# Helical minibinder recognition of a plant peptidylprolyl isomerase

Target, a seed-plant peptidylprolyl isomerase: MSLLGRARRFPVVHYTARFADGTVFDSSYKRARPLTMRVGVIKGLDQGIIGGNGVPPMQVGGKRKLRIPPELAYGPEPAGCFSGDCNIPANATLLYDINLIGIYSGNAK

Starting binder, 66 residues: NQEELLARMRAKMERMNEILESGLSEESRAEFKRLYAEVMKHDDALPLAMRAMFFKLEQKFEALNQ

Predicted structure:
Amino acid sequence: MSLLGRARRFPVVHYTARFADGTVFDSSYKRARPLTMRVGVIKGLDQGIIGGNGVPPMQVGGKRKLRIPPELAYGPEPAGCFSGDCNIPANATLLYDINLIGIYSGNAK
Amino acid sequence: NQEELLARMRAKMERMNEILESGLSEESRAEFKRLYAEVMKHDDALPLAMRAMFFKLEQKFEALNQ
């Protein structure tokens, strides 16, 4: 929940996401624009970008490689399921390369 | 509302997947490209798991359209 802090600030990132075998399963670079991470963010990304659980926050312009275990990702069940086809296998460790481009500040209420 | 938007995007992605499973024709390629463009208008609103599915559809289309 730290991504929804007081000022409604969200990291803006370029990223490449891989399974443990190195297979890319998502990338902001393919679409040539960074993502504002505010919806459906897994716990390991929250901690690895904003900081938490002993991990310092990233600085804007910084780059970080994250190895996210299943308990901080989608857990023991398959995820990204679509008509019975699931993109993310059960117990998946996810590898994220993050480039923090900036911080988006929305209205606080 | 956002829930309605995500439902519409999921439905478009389900149709994109059906097209790929059925095989590409001239007409279904055009339909896939139209649906792709529509989803791209809202890609910042997609949860990460849906973005992963969208990426998979892109990759499958590129492989079949080669």
């Amino acid at each position: 929940m730290s991504l929804l802090g007081r000022a409604r600030r969200f990291p803006v990132v370029h990223y490449t996401a891989r399974f443990a075998d190195g297979t890319v399963f998502d990338s902001s670079y393919k679409r040539a624009r960074p993502l504002t991470m505010r919806v459906g963010v897994i716990k390991g990304l929250d901690q690895g970008i904003i900081g938490g659980n002993g991990v310092p926050p990233m600085q804007v312009g910084g780059k970080r490689k994250l190895r996210i275990p299943p308990e901080l990702a989608y857990g023991p069940e398959p995820a990204g399921c679509f008509s019975g086809d699931c993109n993310i296998p059960a117990n998946a460790t996810l590898l994220y390369d993050i480039n923090l481009i900036g911080i988006y500040s929305g209205n606080a209420k | 509302n956002q829930e309605e938007l995500l439902a519409r995007m999921r439905a478009k992605m389900e149709r994109m997947n059906e097209i790929l499973e059925s095989g590409l024709s001239e007409e279904s390629r055009a339909e896939f490209k139209r649906l792709y463009a529509e989803v791209m208008k809202h890609d910042d609103a997609l949860p990460l798991a849906m973005r992963a599915m969208f990426f998979k559809l892109e990759q499958k289309f590129e492989a079949l359209n080669q």

The target site combined a hydrophobic patch (Phe25, Leu35, Val41, Tyr74), a basic edge (Lys30, Arg31, Arg33) and a loop bearing Phe82. The binder's first helix met the loop, its second met the edge, and its third reached all three.

All structures and binding outcomes here were predicted by computer, not measured. Each variant was made from, and compared with, the working design, the best so far.

## The third helix and its neighbours

In Arg10Glu/Phe55Tyr/Gln59Tyr, the original arginine touched target Cys81 and Phe82, the phenylalanine lay against target Val24, Phe25, Asp26 and Lys30, and the glutamine hydrogen-bonded to that lysine. The model suggested far lower affinity. No reliable pose emerged to explain why.

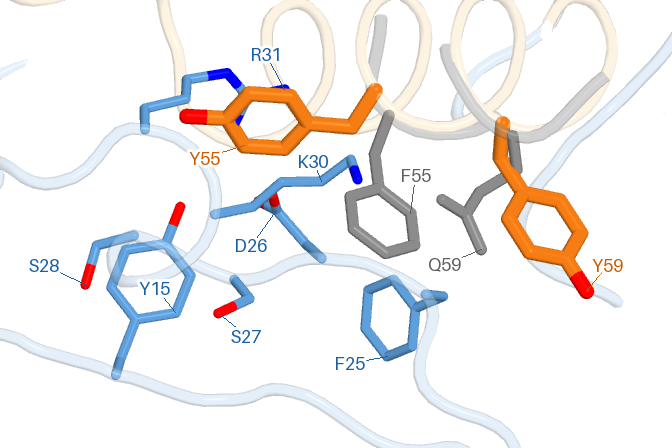
Phe55Tyr/Gln59Tyr overlaid on the earlier pose near target Phe25 and Lys30, with old side chains gray, new ones orange and target residues blue. The close-ups each come from a single predicted structure, whose polar contacts are dashed; some don't hold up in repeat predictions, and the text doesn't count them.

Phe55Ile/Glu58Asp changed the same ring and a glutamate salt-bridged to target Arg31. It was expected to lower affinity sharply. Its placement was uncertain, but both smaller side chains may have fallen short of their partners.

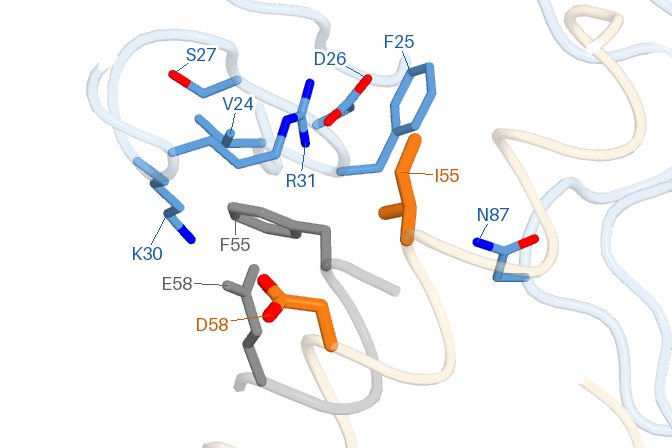
Phe55Ile/Glu58Asp near target Phe25, Lys30 and Arg31.

Asp44Asn/Ala52Val/Phe54Trp replaced residues that respectively grazed target Leu35 and Thr36, touched Phe25 and touched Arg31. With these introduced, the modelled complex was weaker. Val52 additionally reached target Asn87 and Ile88, but binder Ala49 left target Tyr74, perhaps because added bulk reseated the helix.

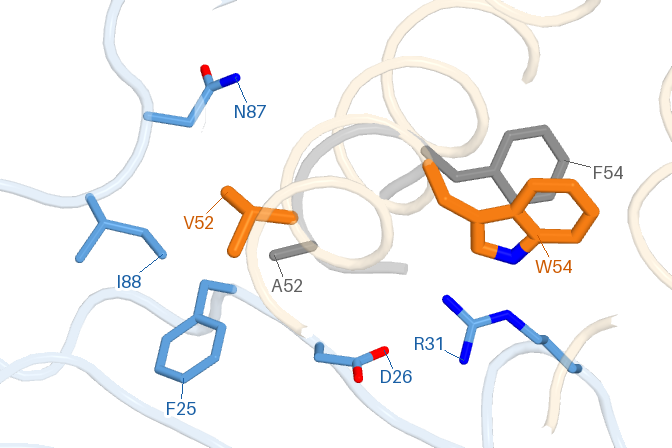
Ala52Val/Phe54Trp near target Phe25, Arg31 and Ile88.

Ala49Val/Arg51Lys/Phe55Gly altered an alanine on target Tyr74, an arginine hydrogen-bonded to target Tyr15, and the ring on target Phe25. Scoring placed it far below the working design. No dependable pose resulted; glycine may have cost both packing and helix stability.

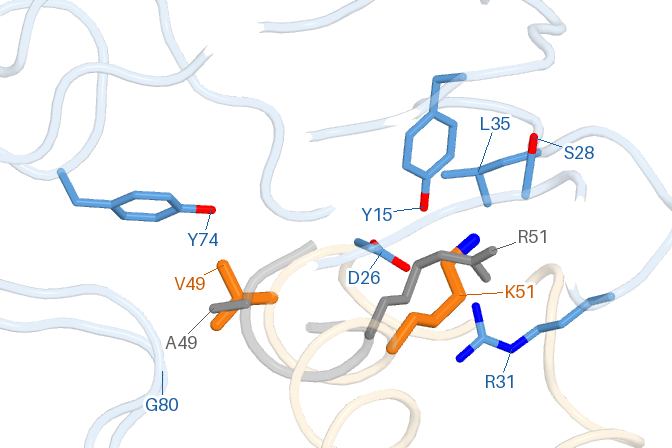
Ala49Val/Arg51Lys overlaid on the earlier pose near target Tyr15 and Tyr74.

## The junction of the second and third helices

Asp43Lys/Leu48Phe replaced an aspartate paired with target Arg33 and a leucine against target Val41. The model indicated much lower affinity. The binder could not be placed confidently, though a lysine facing arginines plausibly met repulsion.

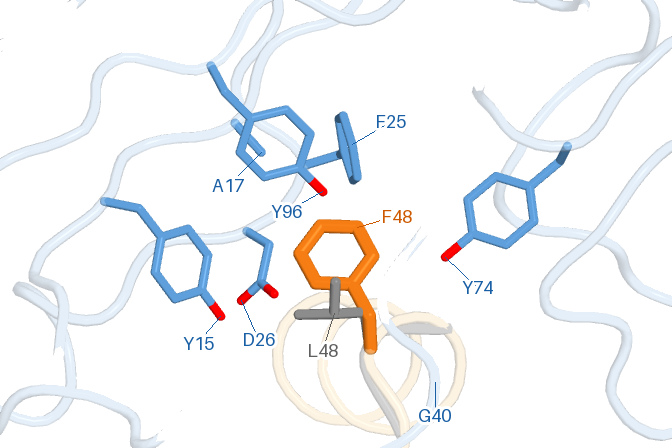
Leu48Phe overlaid on the earlier pose near target Phe25 and Tyr74.

Asp43Tyr/Leu48Pro changed the same two contacts. It was expected to raise affinity and became the working design. Tyr43 hydrogen-bonded to target Arg31 and lay against Arg31, Arg33 and Leu35, while Pro48 touched target Val41 and Ile42. Binder Asp44 now paired with target Arg33 and bonded to the Thr36 backbone, so the pair apparently added packing while a neighbour took over the salt bridge.

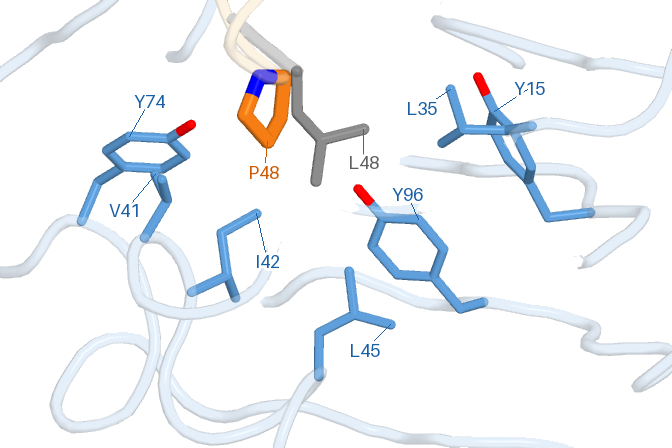
Leu48Pro near target Val41 and Ile42.

## Around target Phe25 and Asp26

Ala52Trp/Glu58Ser replaced an alanine just reaching target Phe25, Asn87 and Ile88, and the glutamate paired with target Arg31. The predicted complex was much weaker. Trp52 packed extensively, reaching target Phe19, but Ser58 held no lasting contact and binder Glu62 lost target Lys30. The added packing seemingly could not repay the lost salt bridges.

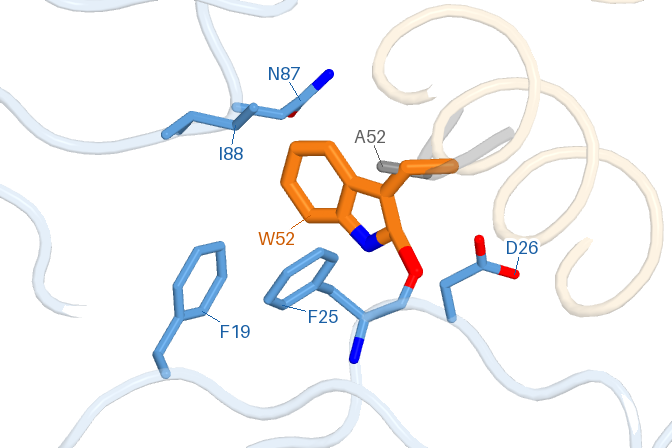
Ala52Trp near target Phe19, Phe25 and Ile88.

Phe55Met/Glu58Phe exchanged the ring on target Phe25 and the acid on target Arg31. It scored far below the working design. Neither replacement engaged the target steadily, suggesting that hydrophobicity alone could not stand in for shape and charge.

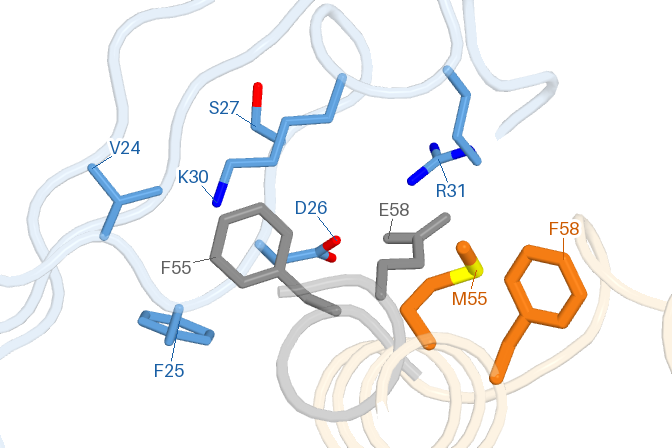
Phe55Met/Glu58Phe near target Phe25, Lys30 and Arg31.

Arg10Tyr/Arg51Phe removed one arginine from the target's Phe82 loop and another from target Tyr15, Asp26 and Leu35. The model suggested greatly reduced affinity. The geometry was unresolved, but phenylalanine could supply neither Arg51's hydrogen bond nor its salt bridge.

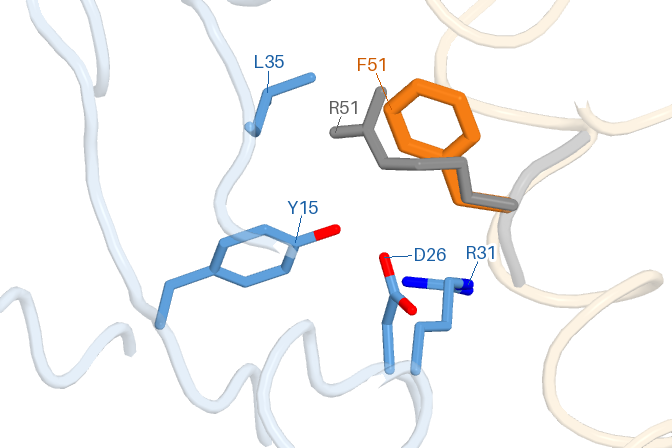
Arg51Phe near target Tyr15 and Asp26.

## The basic edge and adjoining patch

Tyr43His/Pro48Met altered the ring along target Arg31, Arg33 and Leu35 and the proline on target Val41 and Ile42. It was expected to lower affinity. His43 kept only target Arg31; Met48 reached target Phe25, Tyr74, Leu94 and Tyr96, while binder Arg51 lost its bond to target Tyr15. The losses apparently outweighed the longer reach.

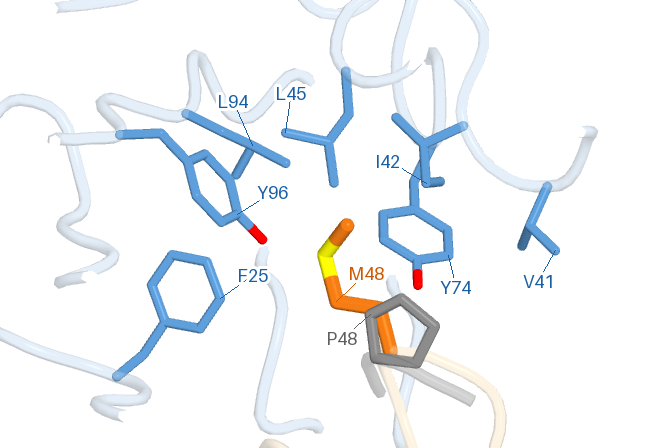
Pro48Met near target Ile42, Tyr74 and Tyr96.

Tyr43Glu/Ala49Glu changed that ring and an alanine whose backbone bonded to target Tyr74. The modelled complex was about as tight, and the variant was not adopted. Glu43 formed salt bridges with target Arg31 and Arg33, and Glu49 touched target Tyr74 and Gly80, possibly offsetting the lost aromatic packing.

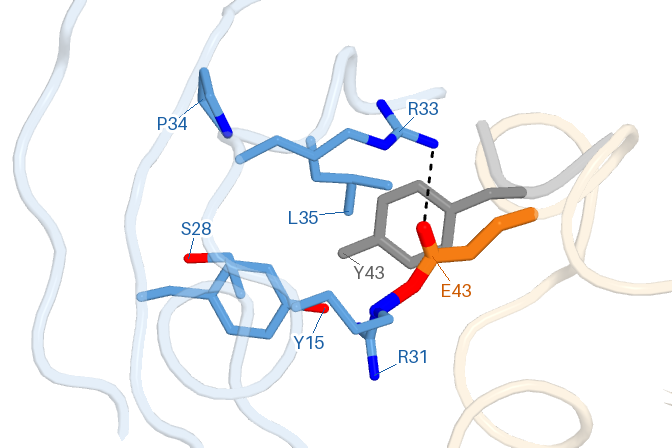
Tyr43Glu near target Arg31 and Arg33.

Asp44Tyr/Ala52Leu/Glu58Arg replaced the acids paired with target Arg33 and Arg31 and the alanine beside target Phe25. Scoring put it far beneath the working design. No credible pose was found; losing two acids and adding a cation probably suited the basic edge poorly.

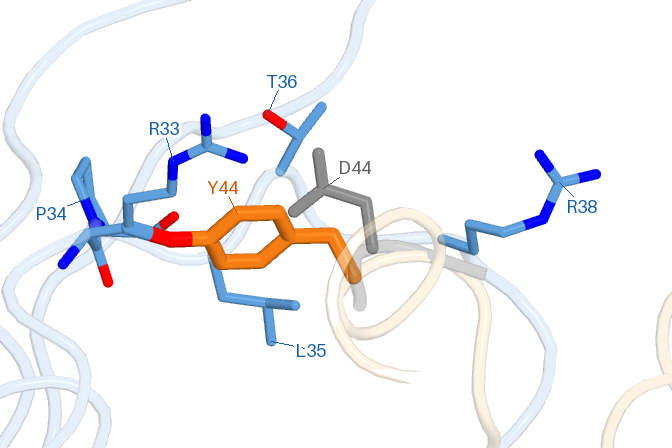
Asp44Tyr near target Arg33 and Thr36.

## The first helix and the Phe82 loop

In Arg10Gln/Glu14Leu, the arginine had bonded to the target's Cys81 backbone and touched Phe82, while the glutamate grazed target Ser83. The model suggested higher affinity, and both substitutions were carried forward. Gln10 retained only target Phe82, Leu14 still grazed target Ser83, and binder Lys56 gained packing against target Asn87. These contacts did not clearly explain the gain.

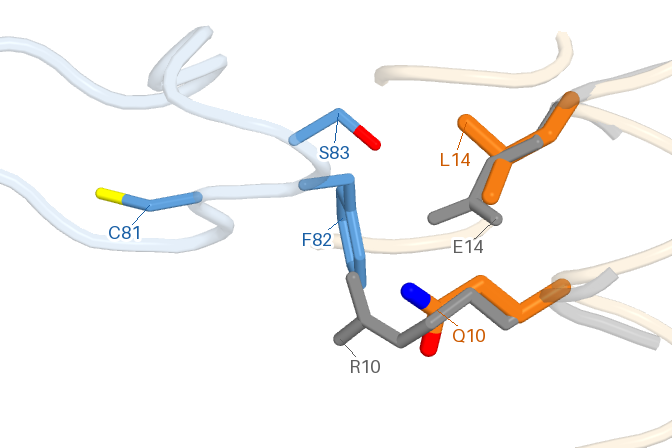
Arg10Gln/Glu14Leu near target Cys81, Phe82 and Ser83.

## The second helix and surrounding contacts

Asp44Tyr/Phe55His/Glu58Asp changed residues engaging target Arg33, Phe25 and Arg31, respectively. It was expected to cut affinity severely. Without a trustworthy pose, disrupted charge pairing and ring packing remained only plausible causes.

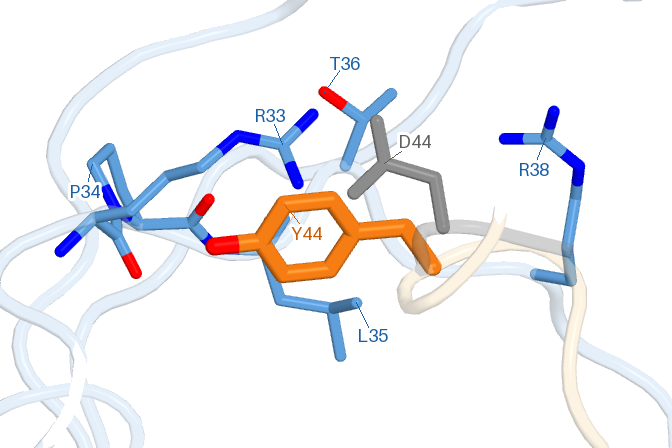
Asp44Tyr overlaid on the earlier pose near target Arg33 and Thr36.

Tyr43Gln/Pro48Met/Glu58Leu replaced the ring on the basic edge, the proline on target Val41 and Ile42, and the acid on target Arg31. The computed complex was far weaker. Gln43 bonded to target Arg31 and Pro34, and Met48 again reached further, but Leu58 merely touched target Lys30. The missing salt bridge probably contributed.

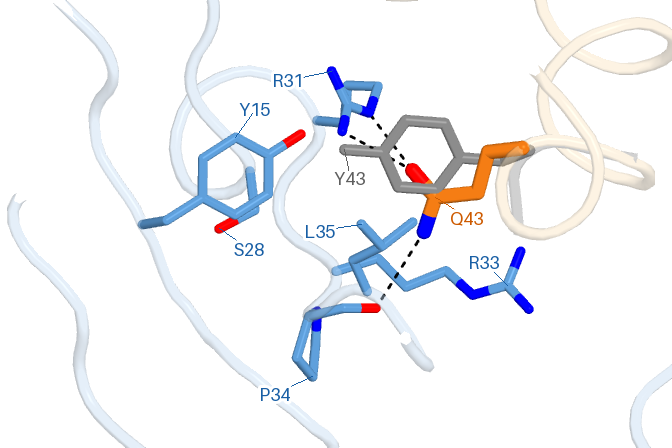
Tyr43Gln near target Arg31, Arg33 and Pro34.

In Leu5Phe/Ala45Lys/Met53Gly, only the methionine had a steady contact, with target Phe82. Scoring placed the variant above the working design, which it replaced. Lys45 packed against target Lys109 and bonded to its backbone, Gly53 skimmed target Asn87, and Phe5 made no lasting contact. Binder Tyr43 and Ala49 gained hydrogen bonds to target Asp26 and Asn87, respectively. The new lysine contact or a slight resettling may have helped.

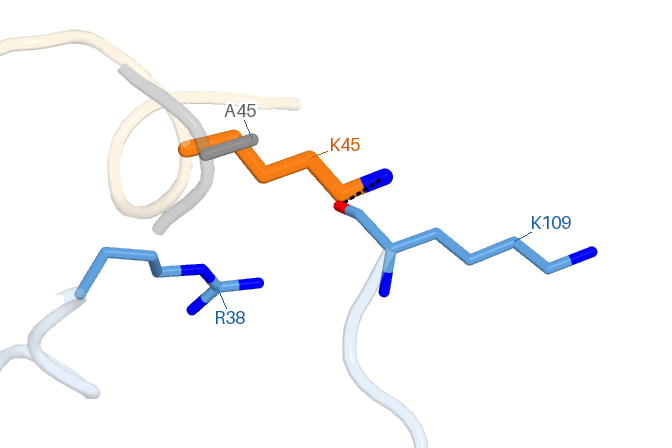
Ala45Lys near target Arg38 and Lys109.

Leu14Met/Asp44Asn/Glu62Gln changed a leucine now on target Phe82 and acids paired with target Arg33 and Lys30. The model indicated lower affinity. Met14 only brushed target Ser83, and both amides made hydrogen bonds without salt bridges, suggesting that charge itself mattered.

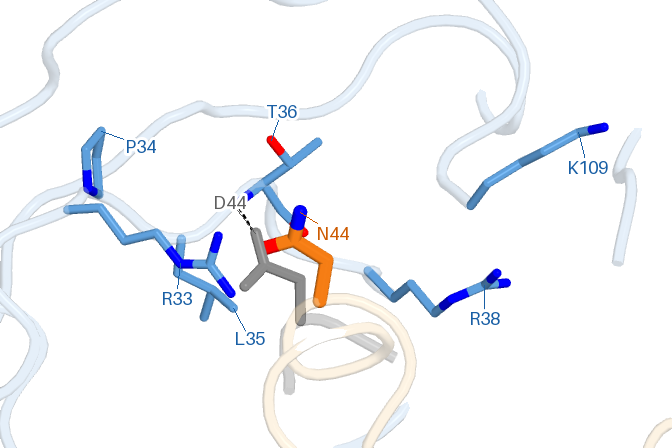
Asp44Asn near target Arg33 and Thr36.

Asp44Lys/Ala49Met replaced the acid on target Arg33 and an alanine nestled among target Tyr74, Asn87 and Ile88. It was expected to lower affinity greatly. The binder shifted, bringing Lys44 to target Phe82 and Met49 to target Tyr15 and Leu35, perhaps through charge repulsion and crowding.

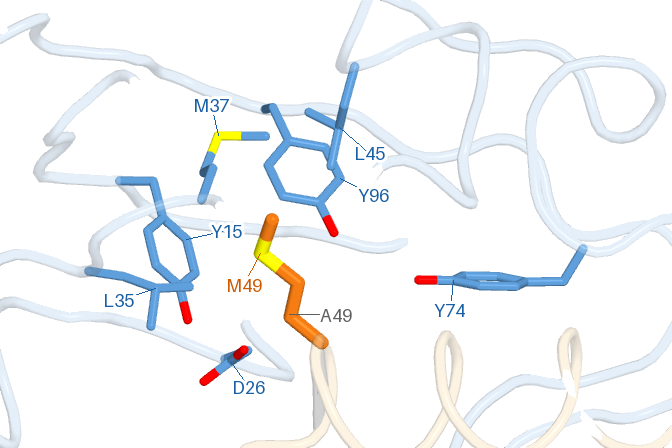
Ala49Met near target Tyr15, Asp26 and Leu35, with the old binder overlaid on the new pose.

## The whole interface

The best design combined Asp43Tyr/Leu48Pro, Arg10Gln/Glu14Leu and Leu5Phe/Ala45Lys/Met53Gly. It was predicted to bind far better than the starting binder, through a confidently modelled interface.

Final sequence: NQEEFLARMQAKMLRMNEILESGLSEESRAEFKRLYAEVMKHYDKLPPAMRAGFFKLEQKFEALNQ

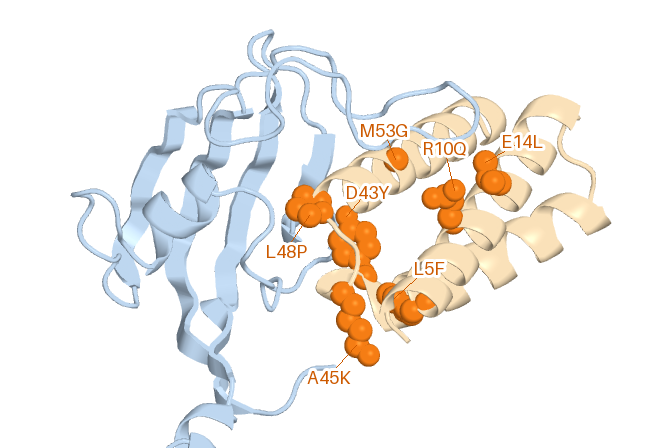
The final complex, with the target pale blue, the binder pale orange and side chains that differ from the start as orange spheres.

Because substitutions always came in groups, preferences at single positions remained inferences. The predictions favored acids at binder positions 44, 58 and 62, facing target Arg33, Arg31 and Lys30, together with Phe55 over target Val24 and Phe25 and Arg51 paired with target Asp26. They favored tyrosine at 43, where glutamate was tolerated alongside Glu49, and compact residues at 48, 49 and 52. At the margins, Gln10 and Leu14 met target Phe82, and Lys45 reached target Lys109.

The predictions disfavored variants that replaced binder Phe55 or Arg51, shortened Glu58, neutralized or reversed the three acids, put lysine at 43, or added bulk at 48 or 52. Wider hydrophobic contact did not rescue variants that gave up the salt bridges along the target's basic edge.